The target is a putative LAGLIDADG homing endonuclease from Trebouxiophyceae.

Target sequence: MLELEQKDLLIGCILGDCNVQQNGINYRVAFDHSISQLEYVKWKHLVLQPYTTPIVEYSVYDKRNHKNYKKVRFKTLTKPFFNDYYQIFYTNKVKTIPQNIHEYLKSELALAVWYLDDGALRTDCRGLRLHTNSFSFQEVHLLKNVLKKNFEIDCQIHKQGKGFNIYIGTFNKQSEKFCDIIRPVVASKIPSMLYKFLKPCND

Starting nanobody (VHH), numbered sequentially rather than by an antibody scheme: QVQLQESGGGLVQAGGSLRLSCAASGSVSGLNYMTWYRQAPGKQREWVATMADNGLTFYASSVEGRFTLSRDNAKNTVYLQMNSLKPEDTAVYYCNLWQGLERYWGQGTQVTVSS

Modelled complex:
């Protein structure tokens, strides 16, 4: 069975960049990142032992730039205990947010991983953003509510194009408070990802 | 195969300063992160500061503005300059080196800040 750290990692990754895939009657989880995040992929792979397949490097040709980009990926083994994650987070093969998300997104590790996957400090130094543009407004609202309920973080929902993102601003130090929760976790577990806390602007 | 030696701890009055050193020896290679932790009696080990391979620094909020990391690459040594010390800074300070996903720890150096 999955240990607590493995469960927390999976919650963060499912909110972020991983994909839960059917393989026969059971499910597996797939991870795919740029080669620049190799240490992050290795960390996810280590945490999910012994349920992993080997990490594979591969190249993708980008027709827009006429360049090859290196990527890294791995999948978990196919196991019945991954089926629950599909049932919780997927509807008709589309990733969704469950009504009871507050029961799953509880740990600082899960929050940190979600940020590492989908978060960024804003270039204008006015806080940070979690990219949730693949979810409906109602689903993003559930995520806003869990940030308040479980982490005491206030945020706003901003429309960007056809989607909605979570904005955690500097008012009442909400972005600072958010980073104070997760930055020590990143430093203690995967310091190569600390760059996600570098301000992309001159102060 | 990597060994870390901390030094520079001691007794200081509140408001004072200390400079800790962490010297790495052995097979130091590749991408790494030199990190300081501290542990007060009866408390969990607490992250203090990290220096990345490219020289960028990261601090816990409780020490930011008071503590400063620097390094001497020729000596494989990272320094923690601790200014405006408070009694709550009293702890054993541990140096840690990340090499890939492997961690190496020093033995620790005691810092005691009297009021």
């Amino acid at each position: 069975m999955l240990e607590l750290e493995q469960k927390d990692l999976l919650i963060g990754c499912i909110l972020g960049d991983c994909n839960v895939q059917q393989n026969g009657i059971n499910y597996r989880v797939a991870f795919d990142h740029s080669i620049s995040q190799l240490e992050y992929v290795k960390w996810k792979h280590l945490v999910l032992q012994p349920y992993t397949t080997p990490i594979v490097e591969y190249s993708v040709y980008d027709k827009r730039n006429h360049k090859n980009y290196k990527k890294v990926r791995f999948k978990t083994l196919t196991k019945p205990f991954f089926n629950d994650y599909y049932q919780i987070f997927y509807t008709n093969k589309v990733k969704t947010i469950p009504q009871n998300i507050h029961e799953y997104l509880k740990s600082e590790l899960a929050l940190a991983v979600w940020y590492l996957d989908d978060g960024a400090l804003r270039t204008d130094c006015r806080g940070l953003r979690l990219h949730t543009n693949s979810f409906s407004f109602q689903e993003v609202h559930l995520l806003k509510n869990v940030l308040k309920k479980n982490f005491e973080i206030d945020c706003q929902i901003h429309k960007q194009g056809k989607g909605f993102n979570i904005y955690i601003g500097t008012f009442n130090k909400q972005s600072e408070k958010f980073c104070d929760i997760i930055r020590p976790v990143v430093a203690s577990k995967i310091p190569s990802m600390l760059y996600k806390f570098l301000k992309p602007c001159n102060d | 195969q990597v060994q870390l030696q901390e030094s520079g701890g001691g007794l200081v009055q509140a408001g004072g300063s200390l400079r800790l050193s962490c010297a790495a020896s052995g097979s130091v290679s590749g991408l790494n992160y030199m990190t300081w932790y501290r542990q007060a009696p009866g408390k969990q080990r607490e992250w203090v500061a990290t220096m990345a391979d490219n020289g960028l620094t990261f601090y816990a909020s409780s020490v930011e503005g008071r503590f400063t990391l620097s390094r001497d690459n020729a000596k494989n040594t990272v320094y923690l300059q601790m200014n405006s010390l408070k009694p709550e800074d009293t702890a054993v300070y541990y140096c840690n080196l990340w090499q890939g996903l492997e961690r190496y720890w020093g033995q620790g150096t005691q810092v005691t800040v009297s009021s």

Every structure and binding outcome here is a computer prediction, and none has been measured.

## Design 1: Tyr59Pro/Leu101Phe

In the starting nanobody, our first baseline, Tyr59 in CDR2 only grazes the target's Arg183, while Leu101 in CDR3 rests against the target's Lys42 and Trp43. With proline and phenylalanine in their places, the predicted effect is strongly negative.

No reliable binding pose emerges, so there are no new contacts to inspect. Proline may distort the CDR2 backbone, or the phenyl ring may fit poorly where leucine sits, but the two effects can't be separated.

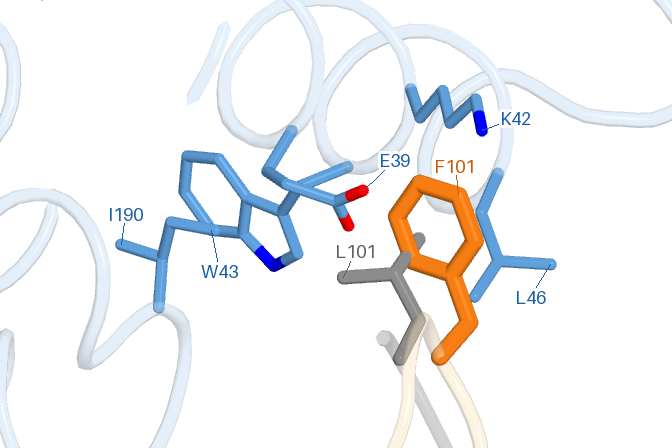
Leu101Phe overlaid on the baseline pose, with the old side chain gray, the new one orange and target residues including Lys42, Trp43 and Leu46 blue. These views use one predicted model apiece and draw its polar contacts as dashes; the description keeps to bonds found in a majority of the models.

## Design 2: Ser29Thr/Trp98Tyr

Ser29 in CDR1 has no lasting contact with the target, whereas Trp98 in CDR3 lies against target residues Ser188, Lys189 and Pro191. This pair has a positive predicted effect, and both mutations enter the baseline.

Tyr98 keeps the Pro191 packing and hydrogen bonds to the Lys189 backbone. The binder's Arg103 also gains packing against Ser188 and a hydrogen bond to the target's Ala187 backbone. Thr29 still makes no steady contact, so the smaller, hydroxyl-bearing ring at 98 is the likelier contributor, though it isn't tested alone.

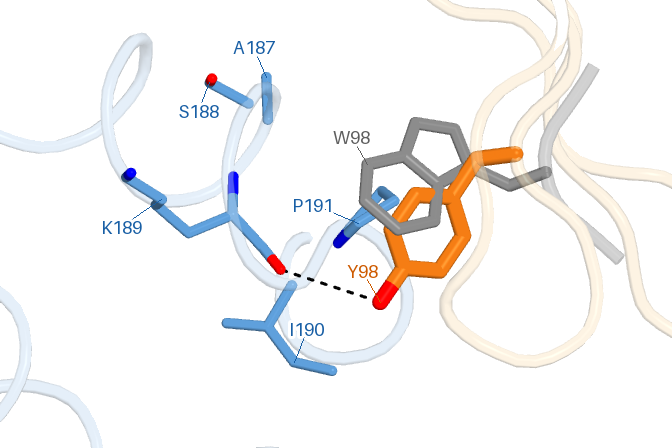
Trp98Tyr beside the target stretch from Ala187 to Pro191.

## Design 3: Phe58Tyr/Tyr98Pro

Phe58 in CDR2 sits against the target's Leu194 and Leu198 and here gains a hydroxyl. Tyr98, which contacts the target's Lys189 backbone and Pro191, becomes proline. The predicted effect is negative by a wide margin, and the baseline stands.

The nanobody can no longer be placed with confidence. Proline removes the aromatic ring and constrains the CDR3 backbone, which could be enough to mask whatever Tyr58 does.

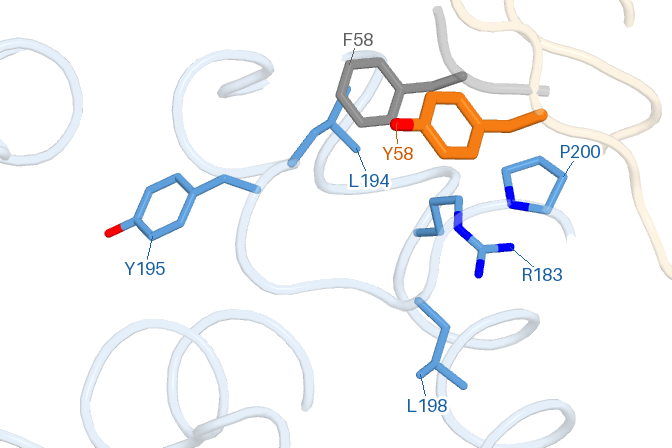
Phe58Tyr with target residues Arg183, Leu194, Tyr195 and Leu198.

## Design 4: Leu31Tyr/Leu101Ile

Leu31 in CDR1 just brushes the target's Glu39, and in this baseline Leu101 nestles among target residues Lys42, Trp43 and Leu46. Changing them to tyrosine and isoleucine has a large negative predicted effect.

Tyr31 finds no stable partner, and Ile101 keeps only a glancing contact with Leu46. The binder's Arg103 also loses its hydrogen bond to the target's Ala187 and its packing against Ser188. Isoleucine branches closer to the backbone than leucine, so it may fit this helical surface less well despite being similarly hydrophobic.

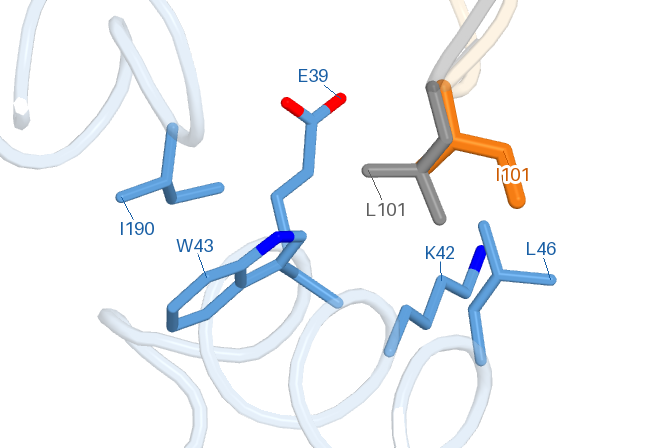
Leu101Ile facing target residues Glu39, Lys42, Trp43 and Leu46.

## Design 5: Phe58Val/Tyr98Glu

Valine replaces the binder ring that covers the target's Leu194 and Leu198, and glutamate replaces the one beside the target's Lys189 and Pro191. Together their predicted effect is sharply negative.

There is no trustworthy pose to interpret. Valine may be too short to cover the leucines, and glutamate would put a charge where a ring lies against the nonpolar proline.

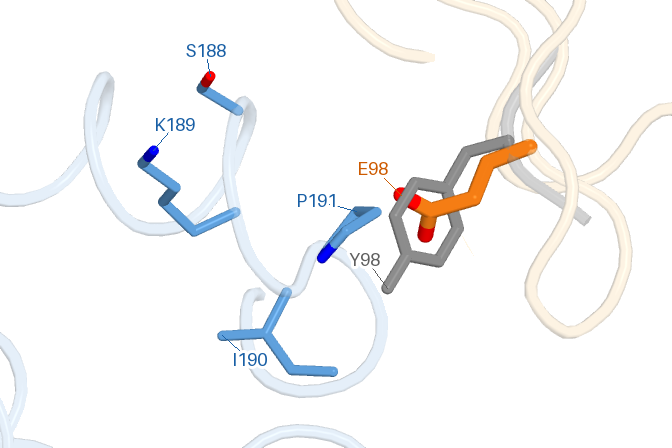
Tyr98Glu overlaid on the baseline pose near target residues Ser188 to Pro191.

## Design 6: Tyr98Asp/Arg103Ile

Both of these CDR3 residues hydrogen bond to the target's backbone, Tyr98 at Lys189 and Arg103 at Ala187 and Ser188. For aspartate and isoleucine, the predicted effect comes out strongly negative.

The complex has no well-defined arrangement. Neither new side chain normally donates a hydrogen bond, so CDR3 plausibly loses its hold on this stretch of backbone, along with the ring against the target's Pro191.

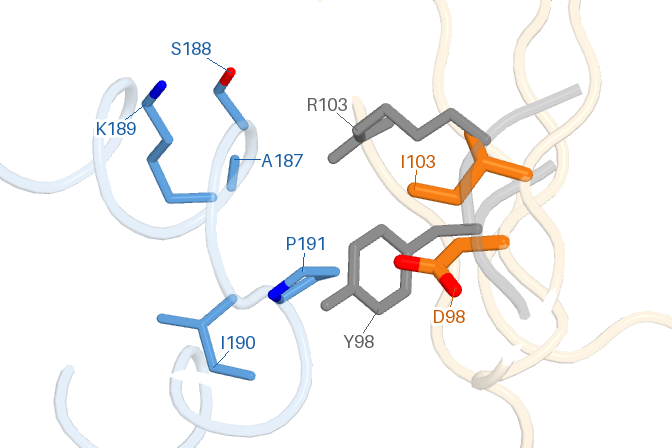
Tyr98Asp/Arg103Ile overlaid on the baseline pose along target residues Ala187 to Pro191.

## Design 7: Phe58Leu/Arg103Asn

Phe58, on the target's Leu194 and Leu198, becomes aliphatic, and Arg103, on the target's Ala187 and Ser188, becomes a short amide. A large negative effect is predicted.

Leu58 touches both leucines and also the target's Phe197, while Asn103 keeps only the Ser188 backbone hydrogen bond. The binder's Ser61 and Tyr98 add packing against the target's Glu176 and Lys189, respectively. These contacts don't readily explain so big a drop, and they show that touching additional residues need not improve a design.

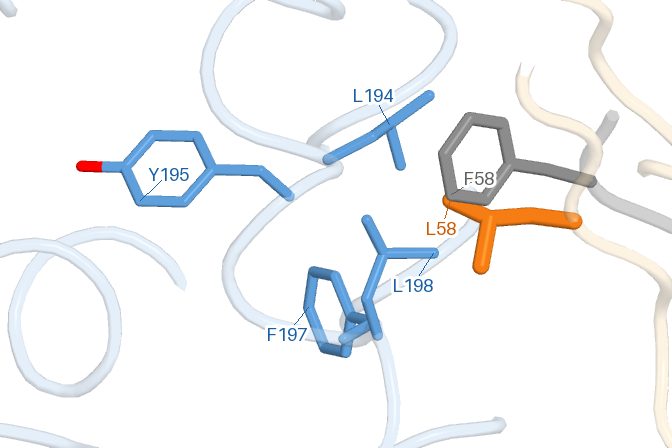
Phe58Leu among target residues Leu194, Tyr195, Phe197 and Leu198.

## Design 8: Tyr33Trp/Tyr98Val

Tyr33 in CDR1 leans on the target's Pro191 and Ser192, sharing that proline with the binder's Tyr98. Enlarging the first and shrinking the second gives a strongly negative predicted effect.

No convincing pose is found. Tryptophan might crowd the site, or valine might leave Pro191 poorly covered.

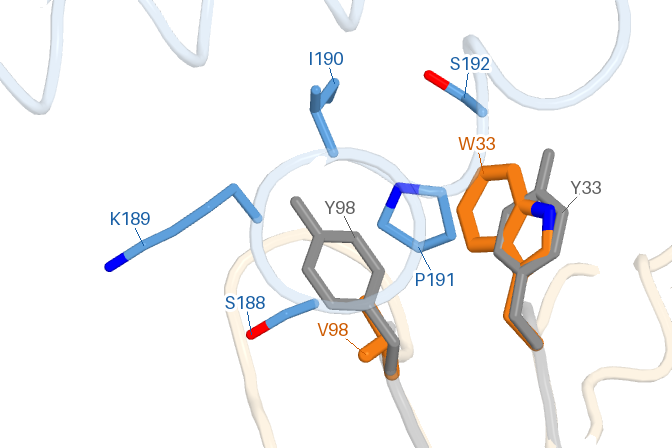
Tyr33Trp/Tyr98Val overlaid on the baseline pose around target residues Ser188 to Ser192.

## Design 9: Tyr98Thr/Arg103Thr

Threonine replaces both CDR3 residues that engage the target between Ala187 and Pro191. The predicted effect is heavily negative, so Design 2 remains the baseline.

The binding geometry is too uncertain to assign contacts. Threonine can hydrogen bond, but it probably lacks the reach and packing surface of the side chains it replaces.

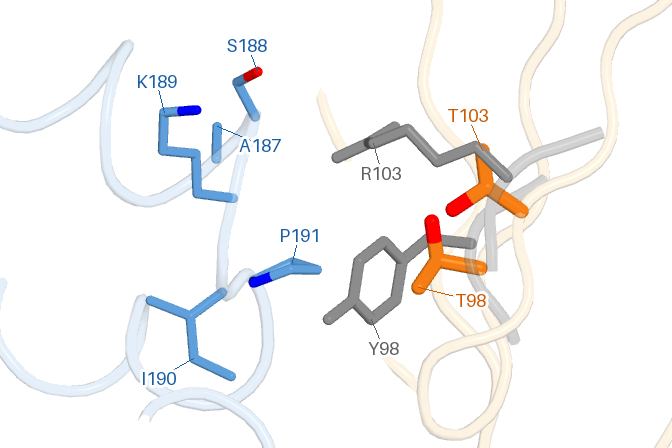
Tyr98Thr/Arg103Thr next to target residues Ala187 to Pro191.

## Design 10: Phe58Trp/Gly100Asn

Phe58 grows into an indole at the target's Leu194 and Leu198, and Gly100 in CDR3, which has no regular target contact, gains a side chain. Here the predicted effect is positive, and both mutations are carried forward.

Trp58 keeps both leucine contacts and adds a hydrogen bond to the Leu194 backbone, something a phenyl ring cannot offer. Asn100 has no steady partner. Elsewhere, the binder's framework Tyr37 hydrogen bonds to the target's Ser188, and the target's Glu39 gains a hydrogen bond from binder Tyr98 and packing from binder Leu101. The indole is an appealing explanation, but Asn100 could also help by reshaping CDR3.

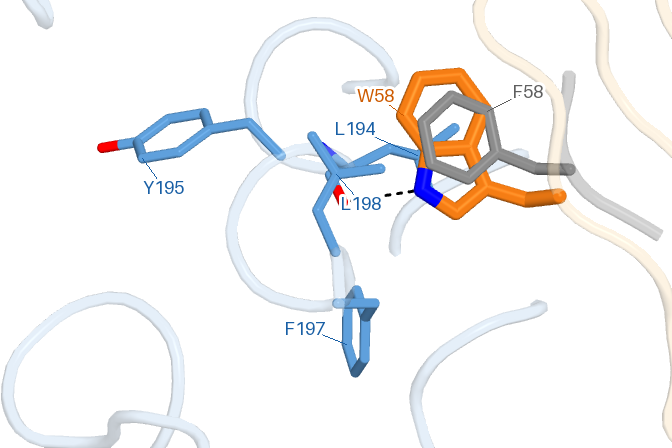
Phe58Trp with target residues Leu194, Tyr195, Phe197 and Leu198.

## Design 11: Arg103His

Arg103 lies against the target's Ser188 and hydrogen bonds to the backbone there and at Ala187. On its own, histidine has a positive predicted effect, making this the new baseline.

His103 retains only the Ser188 backbone hydrogen bond, and the binder's Tyr37 switches from hydrogen bonding with Ser188 to packing against it. The contacts alone don't account for the gain. A compact ring may hold the remaining bond with less loss of flexibility than a long arginine.

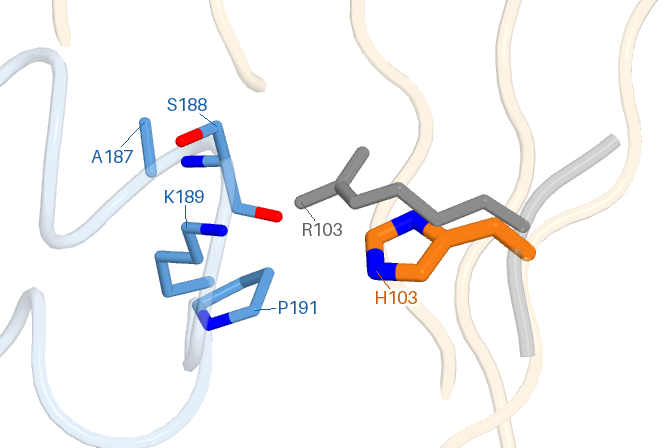
Arg103His beside target residues Ala187, Ser188, Lys189 and Pro191.

## Design 12: Tyr33Leu

This mutation swaps the CDR1 ring on the target's Pro191 and Ser192 for a branched hydrophobic side chain. Its predicted effect is strongly negative.

Leu33 still meets Pro191 but loses Ser192, and the binder's Tyr37 comes off the target's Ser188. New packing between binder His103 and Pro191 doesn't compensate. Because this is a single mutation, the loss traces to position 33, where tyrosine's flat ring and length probably suit the surface better.

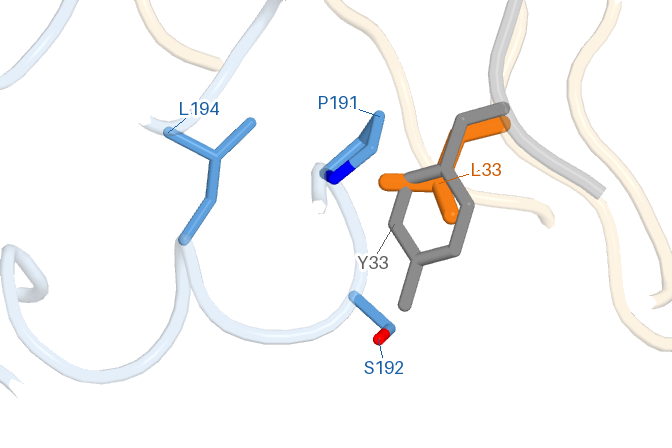
Tyr33Leu with target residues Pro191, Ser192 and Leu194.

## Design 13: Tyr98His

In the current baseline, Tyr98 hydrogen bonds to the target's Glu39 and rests on its Pro191. With histidine there, the predicted effect is about neutral, and the baseline keeps tyrosine.

His98 preserves the Pro191 packing without the Glu39 bond. That suggests a flat ring against the proline matters more than this hydrogen bond, consistent with tryptophan also supporting a pose in the starting nanobody.

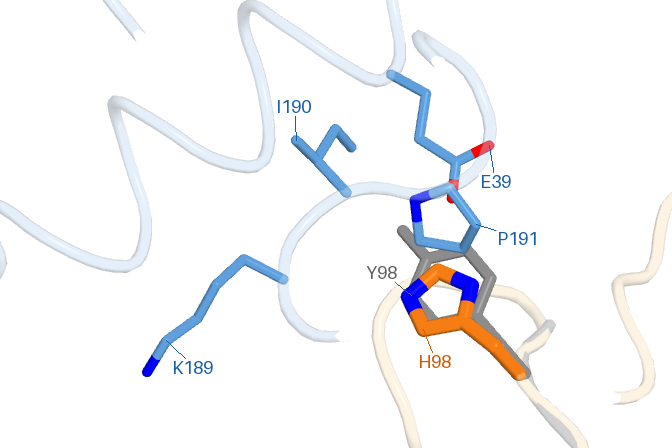
Tyr98His near target residues Glu39, Lys189, Ile190 and Pro191.

## Design 14: Trp58Val/Asn100Phe

Trp58 covers the target's Leu194 and Leu198 and bonds to the Leu194 backbone, while Asn100 only skims the target's Glu39. The predicted effect of valine and phenylalanine at these sites is steeply negative.

Val58 loses both leucines and touches the target's Arg183 instead, and Phe100 makes no lasting contact. The binder also loses Tyr37 packing on target Ser188 and a hydrogen bond from its Tyr59 backbone to Arg183. Uncovering the leucine patch is the likelier cause, although Phe100 may contribute.

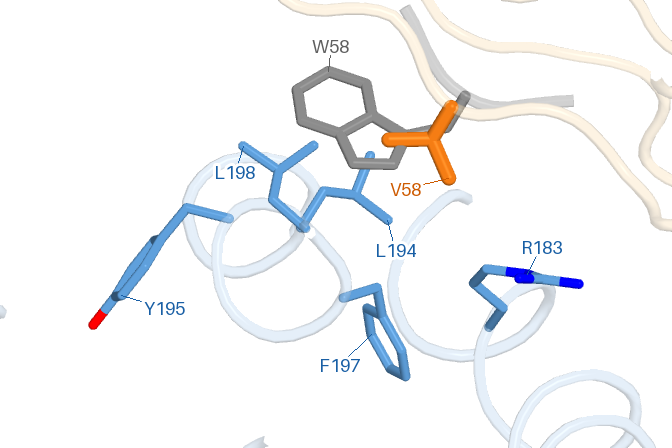
Trp58Val with target residues Arg183, Leu194, Phe197 and Leu198.

## Design 15: Tyr33Trp/Tyr98Asp

Both binder tyrosines touch the target's Pro191, with Tyr33 also reaching its Ser192 and Tyr98 its Glu39. Substituting tryptophan and aspartate has a large negative predicted effect, leaving the baseline unchanged.

No dependable pose results, as in every design with a nonaromatic residue at 98. Trp33 appears only alongside such mutations, so its own effect remains unknown.

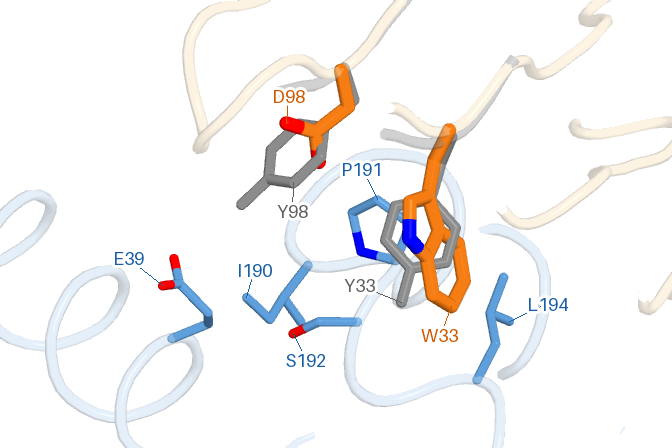
Tyr33Trp/Tyr98Asp with target residues Glu39, Pro191, Ser192 and Leu194.

## The final design and what the predictions favor

Design 11 is the best overall, carrying Ser29Thr/Phe58Trp/Trp98Tyr/Gly100Asn/Arg103His. Its predicted binding is far better than the starting nanobody's, and its interface is modelled with confidence.

Final sequence: QVQLQESGGGLVQAGGSLRLSCAASGSVTGLNYMTWYRQAPGKQREWVATMADNGLTWYASSVEGRFTLSRDNAKNTVYLQMNSLKPEDTAVYYCNLYQNLEHYWGQGTQVTVSS

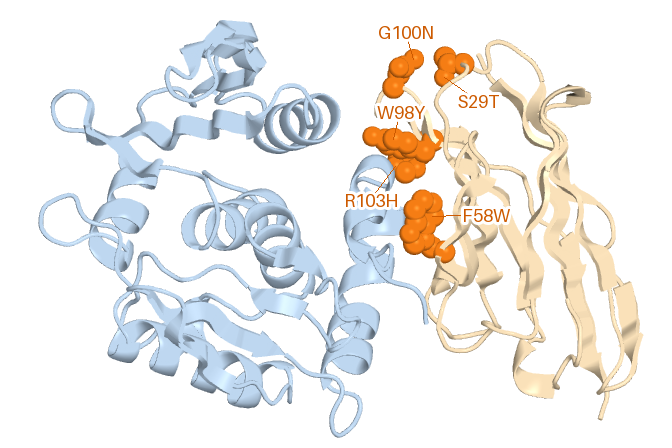
The whole final complex, with the target pale blue, the binder pale orange and side chains that differ from the start as orange spheres.

The predictions favor aromatic rings around the target's Pro191: tyrosine at binder position 33, and tyrosine or histidine at 98. At 58 they favor tryptophan, which covers the target's Leu194 and Leu198 while bonding to the backbone, though it arrives together with Asn100. Histidine is preferred over arginine at 103, where it bonds to the target's Ser188 backbone, and leucine at 101 suits the target helix bearing Glu39, Lys42 and Trp43.

Several binder residues support the modelled interface without ever being varied. Framework Tyr37 packs against target Ser188, Trp47 covers target Arg183, Pro184 and Ala187, and Ser61 hydrogen bonds to target Asp180. Thr50 and Leu56 in CDR2 help cover the two target leucines.

The clearest mutation to avoid is Tyr33Leu. The predictions also disfavor nonaromatic residues at 98, valine or leucine at 58, isoleucine or phenylalanine at 101, isoleucine, asparagine or threonine at 103, and proline at 59, although all of that evidence comes from paired mutations.